# Side-chain replacements in a minibinder against a DUF7079 protein

Target, a DUF7079 domain-containing protein from Gammaproteobacteria (possibly a single domain of it): MNNQFTDIDLCEALSTIFVDNEVDYEEIASVVKYFSIEHAKTVFFEWVAPVCYTNGFTPVPYIWTVFEREQLWEDIQSFHKQRAMAGIVGKIKTKIKLFLLRKYFEDDWKKLQRSLTVLSN

Starting minibinder, 89 residues: SRWELSRQVRVAFREVQIKAYYEIMRLKAEGASKEELRRIAADAMDEAERRFLQVLEDNRPSPSLERMLRRLKRRLRRKIYEKLEAVIQ

A model of the two together, with the target as the first chain:
């Protein structure tokens, strides 16, 4: 068993914030603690949130209780590709979306961050 | 590890939910009664329970970790049942 987590694992763990009513931040922190706080924050707000919350903005809402690891990763890669290829209007729209997501989910991030502080000692 | 075990439970429950959803939608389109559809949902909950117990047997978690997993199981069972019932109605 690999004792180190990858970005795929990080994304999967962070995605649980977007589906659980009662999030277990210690569980998530047990994965996140192996990454730099800056990388994990970037992944949460810029990779996972726009994919996981934007499914609530699409015409086909999630009906599943859990994001599937492989589909989640594919959706994240597709999002990155679309961002890279977008024209100026698309890039601006994405920046606005990420700004709103950051404000909306900041409290959830702070809860996770508190759990990381406990684990670091 | 805590995450690895909780992940196994989440994956198992997702697989059960997807299978039940597909079966319910198919039978609903064929005119099955709500009682028949609820039987499919009940069978799914039983299967999810069996998969949960298998995770406990395979991994033999500590008592504190088992309590965490049982809380997770209760939350997932409730959410899956609610979603399946919504489709039935």
């Amino acid at each position: 068993m690999n004792n180190q987590f990858t970005d795929i694992d990080l994304c999967e763990a962070l995605s649980t914030i977007f589906v659980d009513n009662e999030v277990d931040y210690e569980e998530i922190a047990s994965v996140v603690k192996y990454f730099s706080i800056e990388h994990a924050k970037t992944v949460f707000f810029e990779w996972v949130a726009p994919v996981c919350y934007t499914n609530g903005f699409t015409p086909v809402p999630y009906i599943w209780t859990v994001f599937e690891r492989e589909q989640l990763w594919e959706d994240i890669q597709s999002f990155h590709k679309q961002r890279a290829m977008a024209g100026i209007v698309g890039k601006i729209k994405t920046k606005i979306k990420l700004f709103l997501l950051r404000k909306y989910f900041e409290d959830d991030w702070k809860k996770l961050q508190r759990s990381l502080t406990v684990l670091s000692n | 590890s805590r995450w690895e075990l909780s992940r196994q439970v989440r994956v198992a429950f997702r697989e059960v939910q997807i299978k039940a959803y597909y079966e319910i939608m198919r039978l609903k389109a064929e005119g099955a009664s709500k009682e028949e559809l609820r039987r499919i949902a009940a069978d799914a909950m039983d299967e999810a329970e069996r998969r949960f117990l298998q995770v406990l047997e395979d991994n033999r978690p500590s008592p504190s970790l088992e309590r965490m997993l049982r809380r997770l199981k209760r939350r997932l069972r409730r959410k899956i049942y609610e979603k399946l019932e919504a489709v039935i109605q």

The site on the target has a helical part, where the acidic Glu12, Glu26 and Glu27 accompany Ala13, Thr16 and Val31. Loops supply the rest, including the acidic Asp20, Glu22 and Asp24 and a stretch from Ile63 to Glu68 that contains Trp64. The binder lays helix 1 across both parts, while its helix 3 meets the loops.

All structures and effects on binding described here are computed, and none has been tested experimentally. Each mutant carries a replacement in the binder and is compared with the incumbent, the best design up to that point.

## Arg14Ile

Predicted affinity decreases sharply with Arg14Ile. In the starting design, Arg14 on helix 1 donates a hydrogen bond to the backbone of target Val66 and lies against that residue and Glu68. An isoleucine side chain is shorter and cannot form this bond, which may explain the loss. The mutant cannot be placed reliably on the target, so its own contacts are unknown.

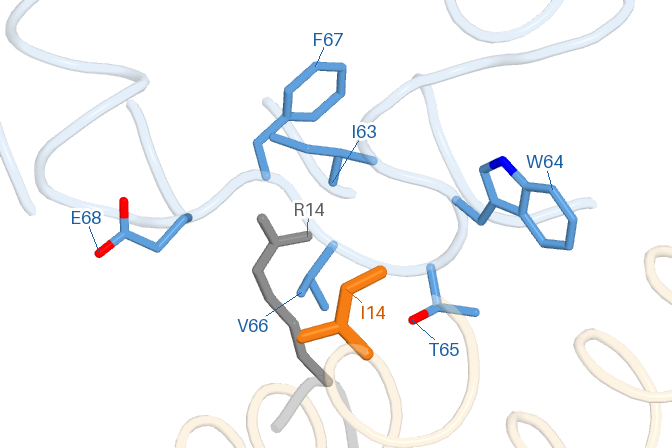
Arg14Ile beside target residues Ile63 to Glu68, with the old side chain in gray, the new one in orange and the target's residues in blue. Each close-up shows one of several predicted models, with close polar atoms joined by dashes; the text follows the consensus of the predictions, so the two can differ.

## Gln17Ala

The Gln17Ala mutant ranks far higher and becomes the incumbent. Gln17, on helix 1, touches target Trp64 and forms hydrogen bonds with Thr65 and the backbone of Ile63. Alanine keeps only the Trp64 contact, but the binder shifts on the target, and new backbone hydrogen bonds link binder Trp3 to target Ser30 and binder Arg10 to target Thr65. A small side chain here seems to let the helix settle in a way that outweighs the glutamine's lost bonds.

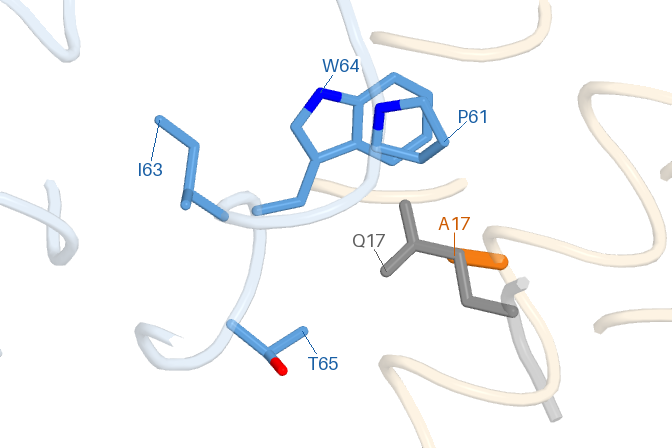
Gln17Ala with target Pro61, Ile63, Trp64 and Thr65.

## Arg2Ile

With Arg2Ile, predicted binding is essentially unchanged, and the incumbent stays. Arg2, at the start of helix 1, forms salt bridges with target Asp24 and Glu26 and rests against Glu26 and Glu27. Isoleucine touches target Ser30 instead, while binder Arg75 gains a salt bridge to target Asp20. The gains and losses appear to cancel.

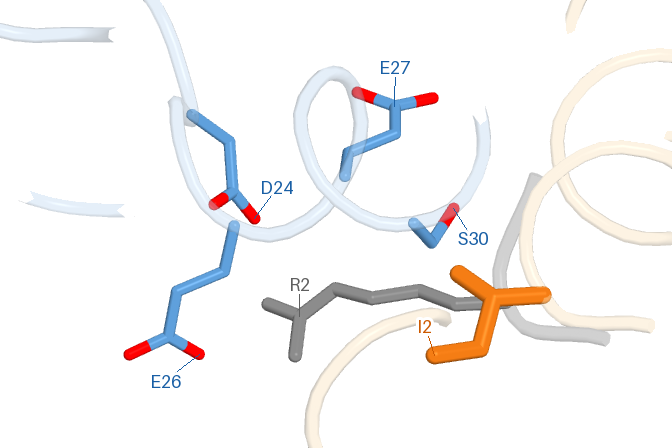
Arg2Ile with target Asp24, Glu26, Glu27 and Ser30.

## Trp3Lys

Trp3Lys underperforms badly in silico. Binder Trp3, on helix 1, spreads over target Glu12, Ala13, Thr16, Glu27 and Val31, and its backbone bonds to Ser30. The lysine mutant yields no dependable model of the complex. Although the nearby acids might seem to invite a positive charge, a thin, flexible chain is probably a poor substitute for the broad indole ring.

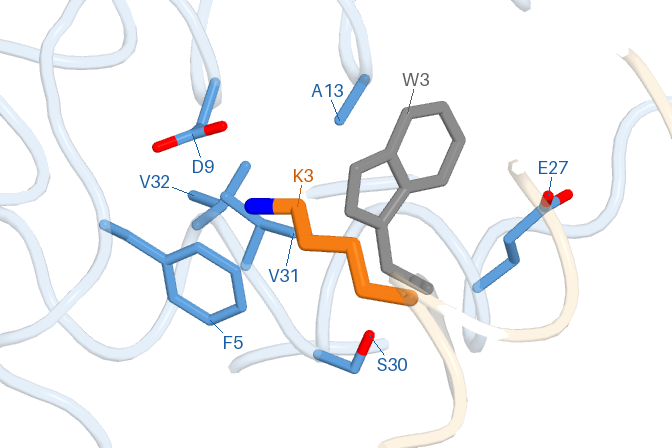
Trp3Lys, superimposed on the incumbent's bound position, with target residues including Phe5, Ala13, Glu27 and Val31.

## Trp3Tyr

The predicted effect of Trp3Tyr is strongly negative. Tyrosine retains much of the tryptophan's packing and adds hydrogen bonds to the backbone of target Glu12 and Ala13, but it loses the Thr16 contact and the bond to Ser30. Next door, binder Arg2 gives up its salt bridges to target Asp24 and Glu26. New polar contacts from binder Arg14 and Arg75 do not rescue the mutant, suggesting that the smaller ring fits this surface less well.

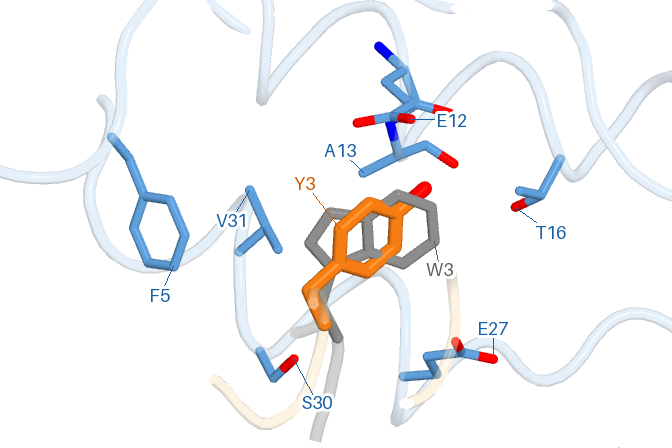
Trp3Tyr among target residues including Glu12, Ala13, Thr16, Ser30 and Val31.

## Ala17His

Ala17His ranks far lower than the incumbent. Histidine touches target Trp64 just as alanine does, but contacts further along helix 1 disappear: binder Ile18 leaves target Pro61, binder Tyr21 leaves target Trp64, and binder Tyr22 loses its hydrogen bond to target Tyr62. The imidazole ring probably props the helix away from the loop.

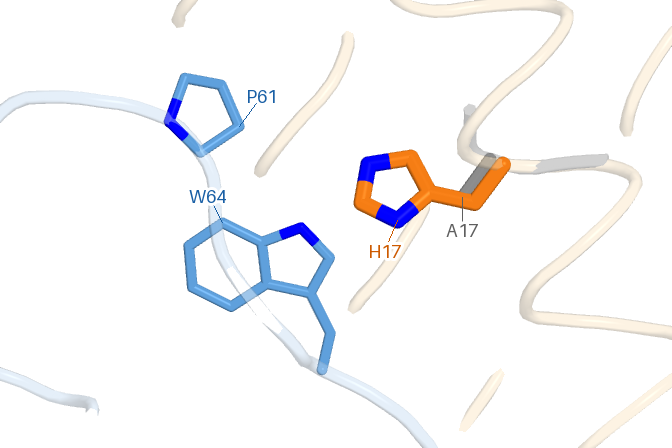
Ala17His next to target Pro61 and Trp64.

## Lys83Arg

Lys83Arg leaves predicted affinity about where it was and is not carried forward. Either side chain at this helix 3 position lies against target Trp64, as might be expected of two long, positively charged residues. Added contacts elsewhere, from binder Glu4 to target Phe5 and from binder Arg75 to target Asp20, bring no evident benefit.

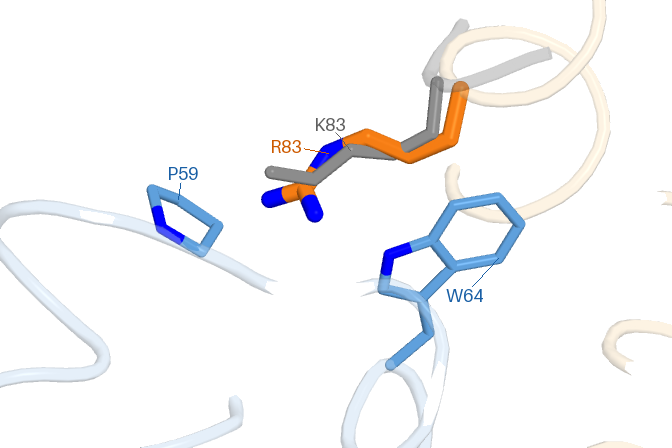
Lys83Arg with target Pro59 and Trp64.

## Arg7Trp

Predicted binding is greatly reduced by Arg7Trp. Arg7, on helix 1, forms a salt bridge with target Glu12, although it also sits near the like charge of target Arg69. Tryptophan removes that repulsion and touches target Glu12, Thr16 and Val66, but it cannot pair with the acid. The salt bridges of binder Arg2 vanish too. The extra packing apparently fails to repay the lost charge pairing, and the bulky ring may disturb the start of the helix.

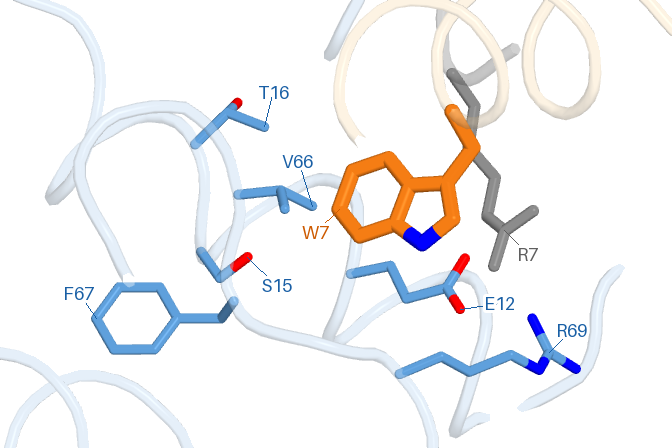
Arg7Trp with target residues including Glu12, Thr16, Val66 and Arg69.

## Glu4Leu

Predicted affinity increases with Glu4Leu, which joins Gln17Ala in the incumbent. Glu4, on helix 1, only grazes target Phe5, whereas leucine settles against it. A nonpolar side chain is a natural partner for the phenyl ring, and removing a negative charge near an acidic surface may also help. The gain comes even though binder Ile80 loses contact with target Trp64.

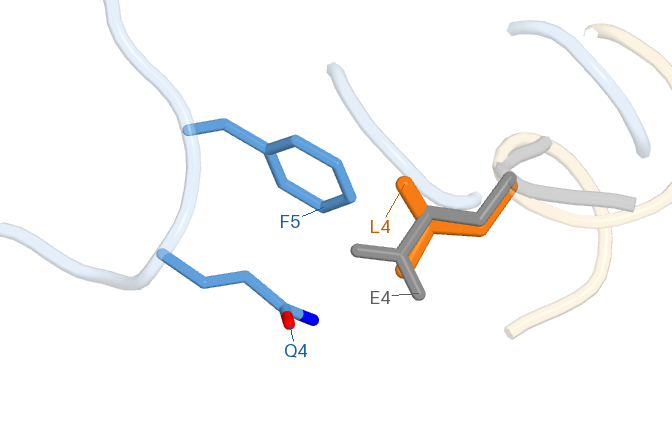
Glu4Leu beside target Gln4 and Phe5.

## Arg77Met

The Arg77Met mutant ranks about level with the incumbent and is set aside. Neither side chain at this helix 3 position makes a lasting contact with the target, which probably explains the indifference. The hydrogen bond from binder Tyr22 to target Tyr62 is lost at no apparent cost.

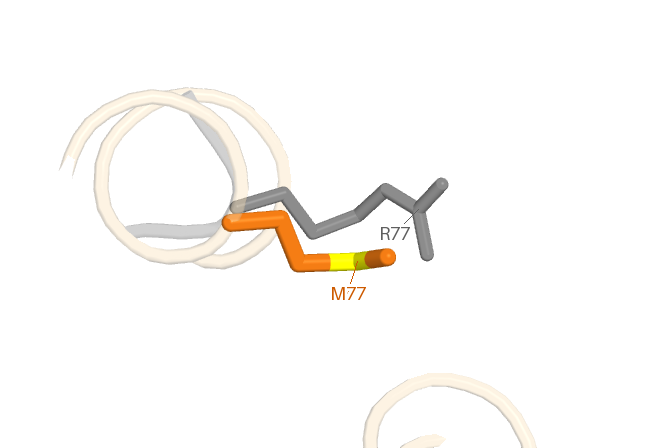
Arg77Met, with no target residue near enough to be drawn.

## Ser6Arg

Ser6Arg brings a large decrease in predicted affinity. The small hydroxyl of Ser6, on helix 1, forms a hydrogen bond with target Glu27. Arginine still touches that glutamate but forms neither a hydrogen bond nor a salt bridge with it. Binder Arg2 also loses its pairing with target Asp24 and Glu26, though binder Arg78 gains one with target Glu22. The likely problem is a side chain too long for the space, despite its complementary charge.

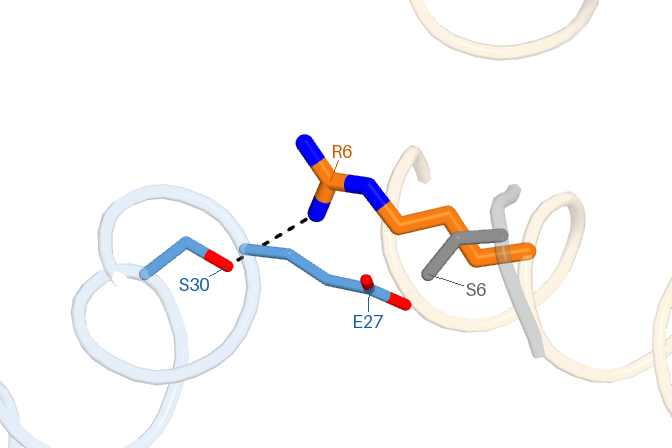
Ser6Arg with target Glu27 and Ser30.

## Arg2Ile on the Glu4Leu/Gln17Ala background

In this setting Arg2Ile outperforms the incumbent in silico and is carried forward. The salt bridges to target Asp24 and Glu26 are again given up, but isoleucine now lies against Glu26 and Glu27 as well as Ser30. Further along the helix, binder Tyr22 parts from target Tyr62. The only sequence difference from the earlier Arg2Ile mutant is Leu4, which may seat the end of the helix so that isoleucine can reach the nonpolar stems of the glutamates. A replacement's value can thus depend on its neighbors.

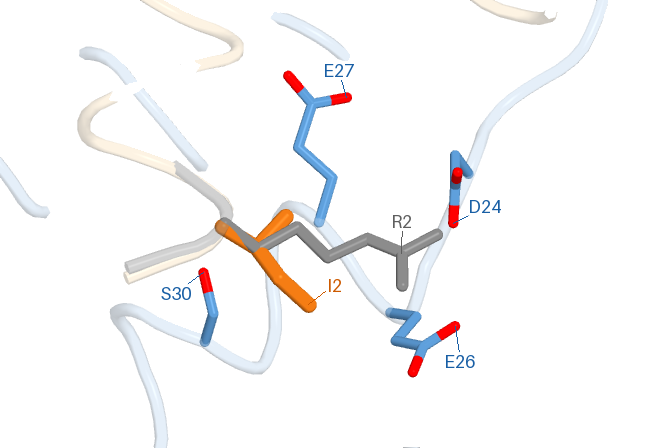
Arg2Ile in the Leu4 background, with target Asp24, Glu26, Glu27 and Ser30.

## Ala17Leu

Predicted binding is reduced with Ala17Leu, so alanine stays. Leucine keeps the contact with target Trp64, but binder Arg14 and Ile18 come away from target Tyr62, and binder Ile80 from target Thr65. Glutamine, histidine and leucine differ widely in polarity and all rank below alanine, which points to size as the constraint.

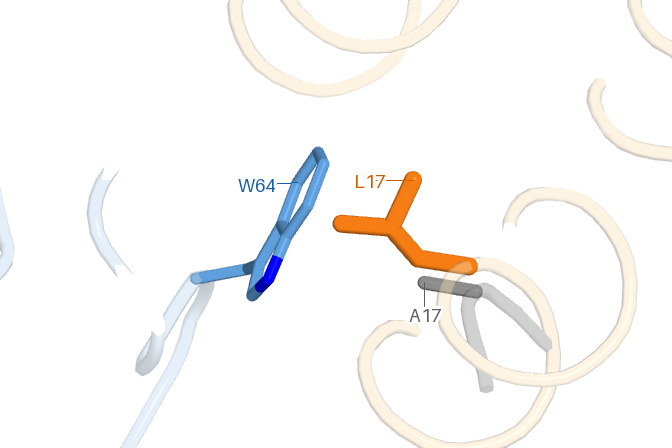
Ala17Leu against target Trp64.

## Trp3Tyr on the Arg2Ile/Glu4Leu/Gln17Ala background

Trp3Tyr ranks lower here as well, by a smaller margin than before. Tyrosine forms a hydrogen bond with target Glu12 and still touches Ala13 and Val31, but it lacks the tryptophan's contacts with Phe5, Thr16, Glu27 and Ser30. A new salt bridge from binder Arg7 to target Asp9 does not make up the difference. In both backgrounds, broad coverage seems to matter more than an added polar bond.

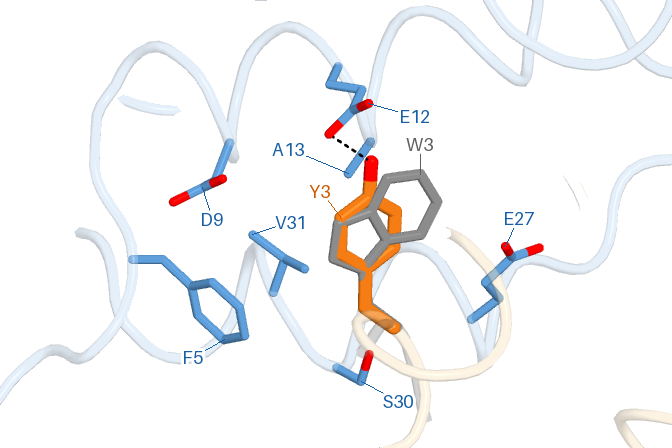
Trp3Tyr with target residues including Phe5, Asp9, Glu12, Ala13 and Val31.

## Leu84Glu

The predicted effect of Leu84Glu is neutral, and the incumbent keeps its leucine. Both side chains reach target Trp64 from helix 3. Glutamate may preserve the contact through its methylene groups while leaving its charge in solvent.

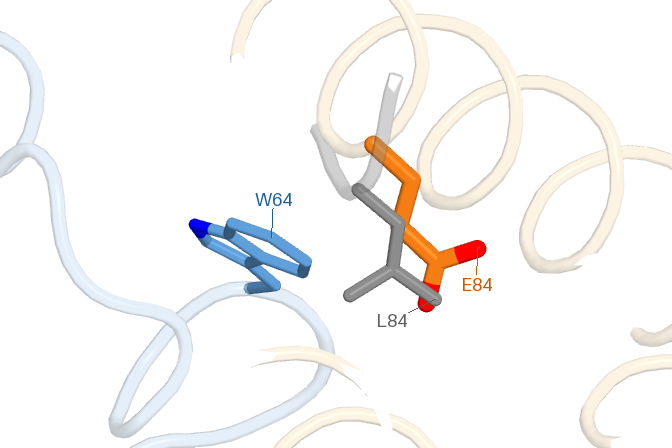
Leu84Glu beside target Trp64.

## Arg14Leu

Arg14Leu underperforms the incumbent by a wide margin in silico. Arg14 here lies along target Tyr62 and Glu68 and donates hydrogen bonds to the backbone of Val66 and Phe67. Leucine touches target Tyr62 and Trp64 but offers the loop backbone no such bonds. Together with the isoleucine result, this suggests that the position depends on arginine's reach and its guanidinium group.

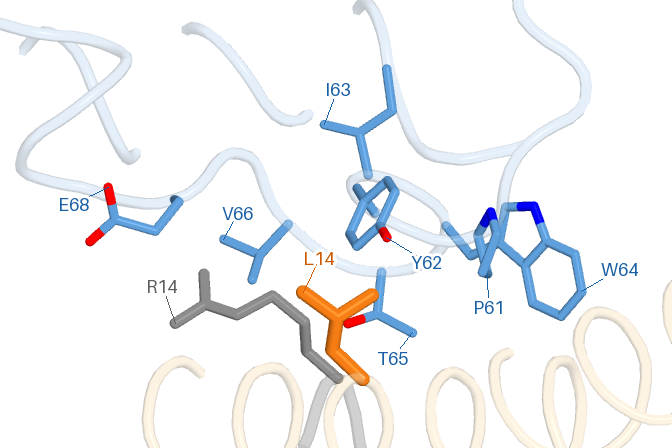
Arg14Leu along the target loop, including Tyr62, Trp64, Val66 and Glu68.

## Met68Phe

Met68Phe makes no appreciable difference to predicted binding and is not retained. Binder Met68, on helix 3, only brushes target Asp24, while phenylalanine meets Asp24, Glu26 and Glu27. The wider contact may be worth little because a phenyl ring cannot pair with these acids.

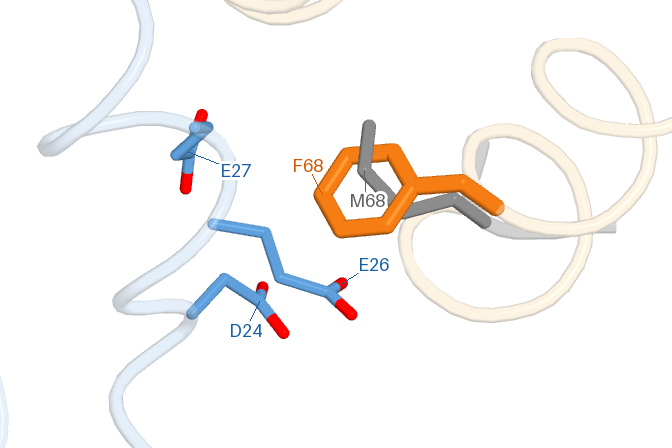
Met68Phe with target Asp24, Glu26 and Glu27.

## Arg2Ile/Glu4Leu/Gln17Ala

The best design of the series carries Arg2Ile/Glu4Leu/Gln17Ala. It ranks far higher than the starting design, and its interface is modeled with confidence.

Its sequence: SIWLLSRQVRVAFREVAIKAYYEIMRLKAEGASKEELRRIAADAMDEAERRFLQVLEDNRPSPSLERMLRRLKRRLRRKIYEKLEAVIQ

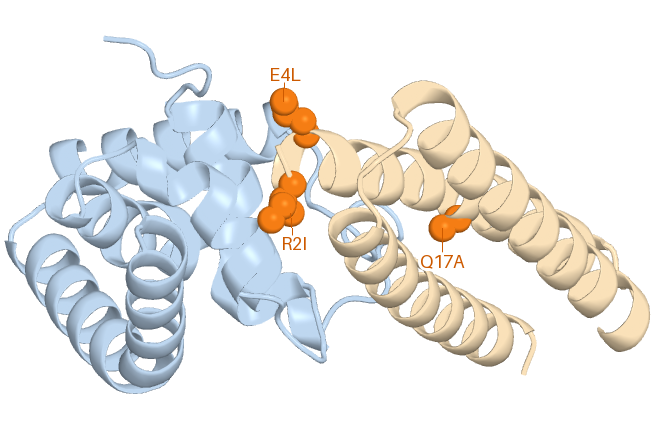
The whole final complex, with the target in pale blue, the binder in pale orange and the side chains of Arg2Ile/Glu4Leu/Gln17Ala as orange spheres.

## What the target wants from a binder

The predictions favor an interface carried by binder helix 1. Against the target's helices, they favor tryptophan at position 3 for broad coverage, a small hydrogen-bonding serine at 6 for target Glu27, and arginine at 7 for target Glu12. Leucine at 4 suits target Phe5, and with it in place, isoleucine is preferred to arginine at 2. Against the target's Trp64 loop, they favor arginine at 14 to bond with the backbone and a side chain as small as alanine at 17.

Binder Arg10 pairs with target Asp20 and Glu27 in the final model, and binder Ile18, Tyr21, Arg75, Leu76, Lys79 and Ile80 also meet the loops, but no mutant tests these positions. Helix 3 tolerates the replacements tried at 68, 77, 83 and 84 without predicted gain.

The predictions argue against tyrosine or lysine at binder position 3, arginine at 6, tryptophan at 7, aliphatic side chains at 14 and added bulk at 17.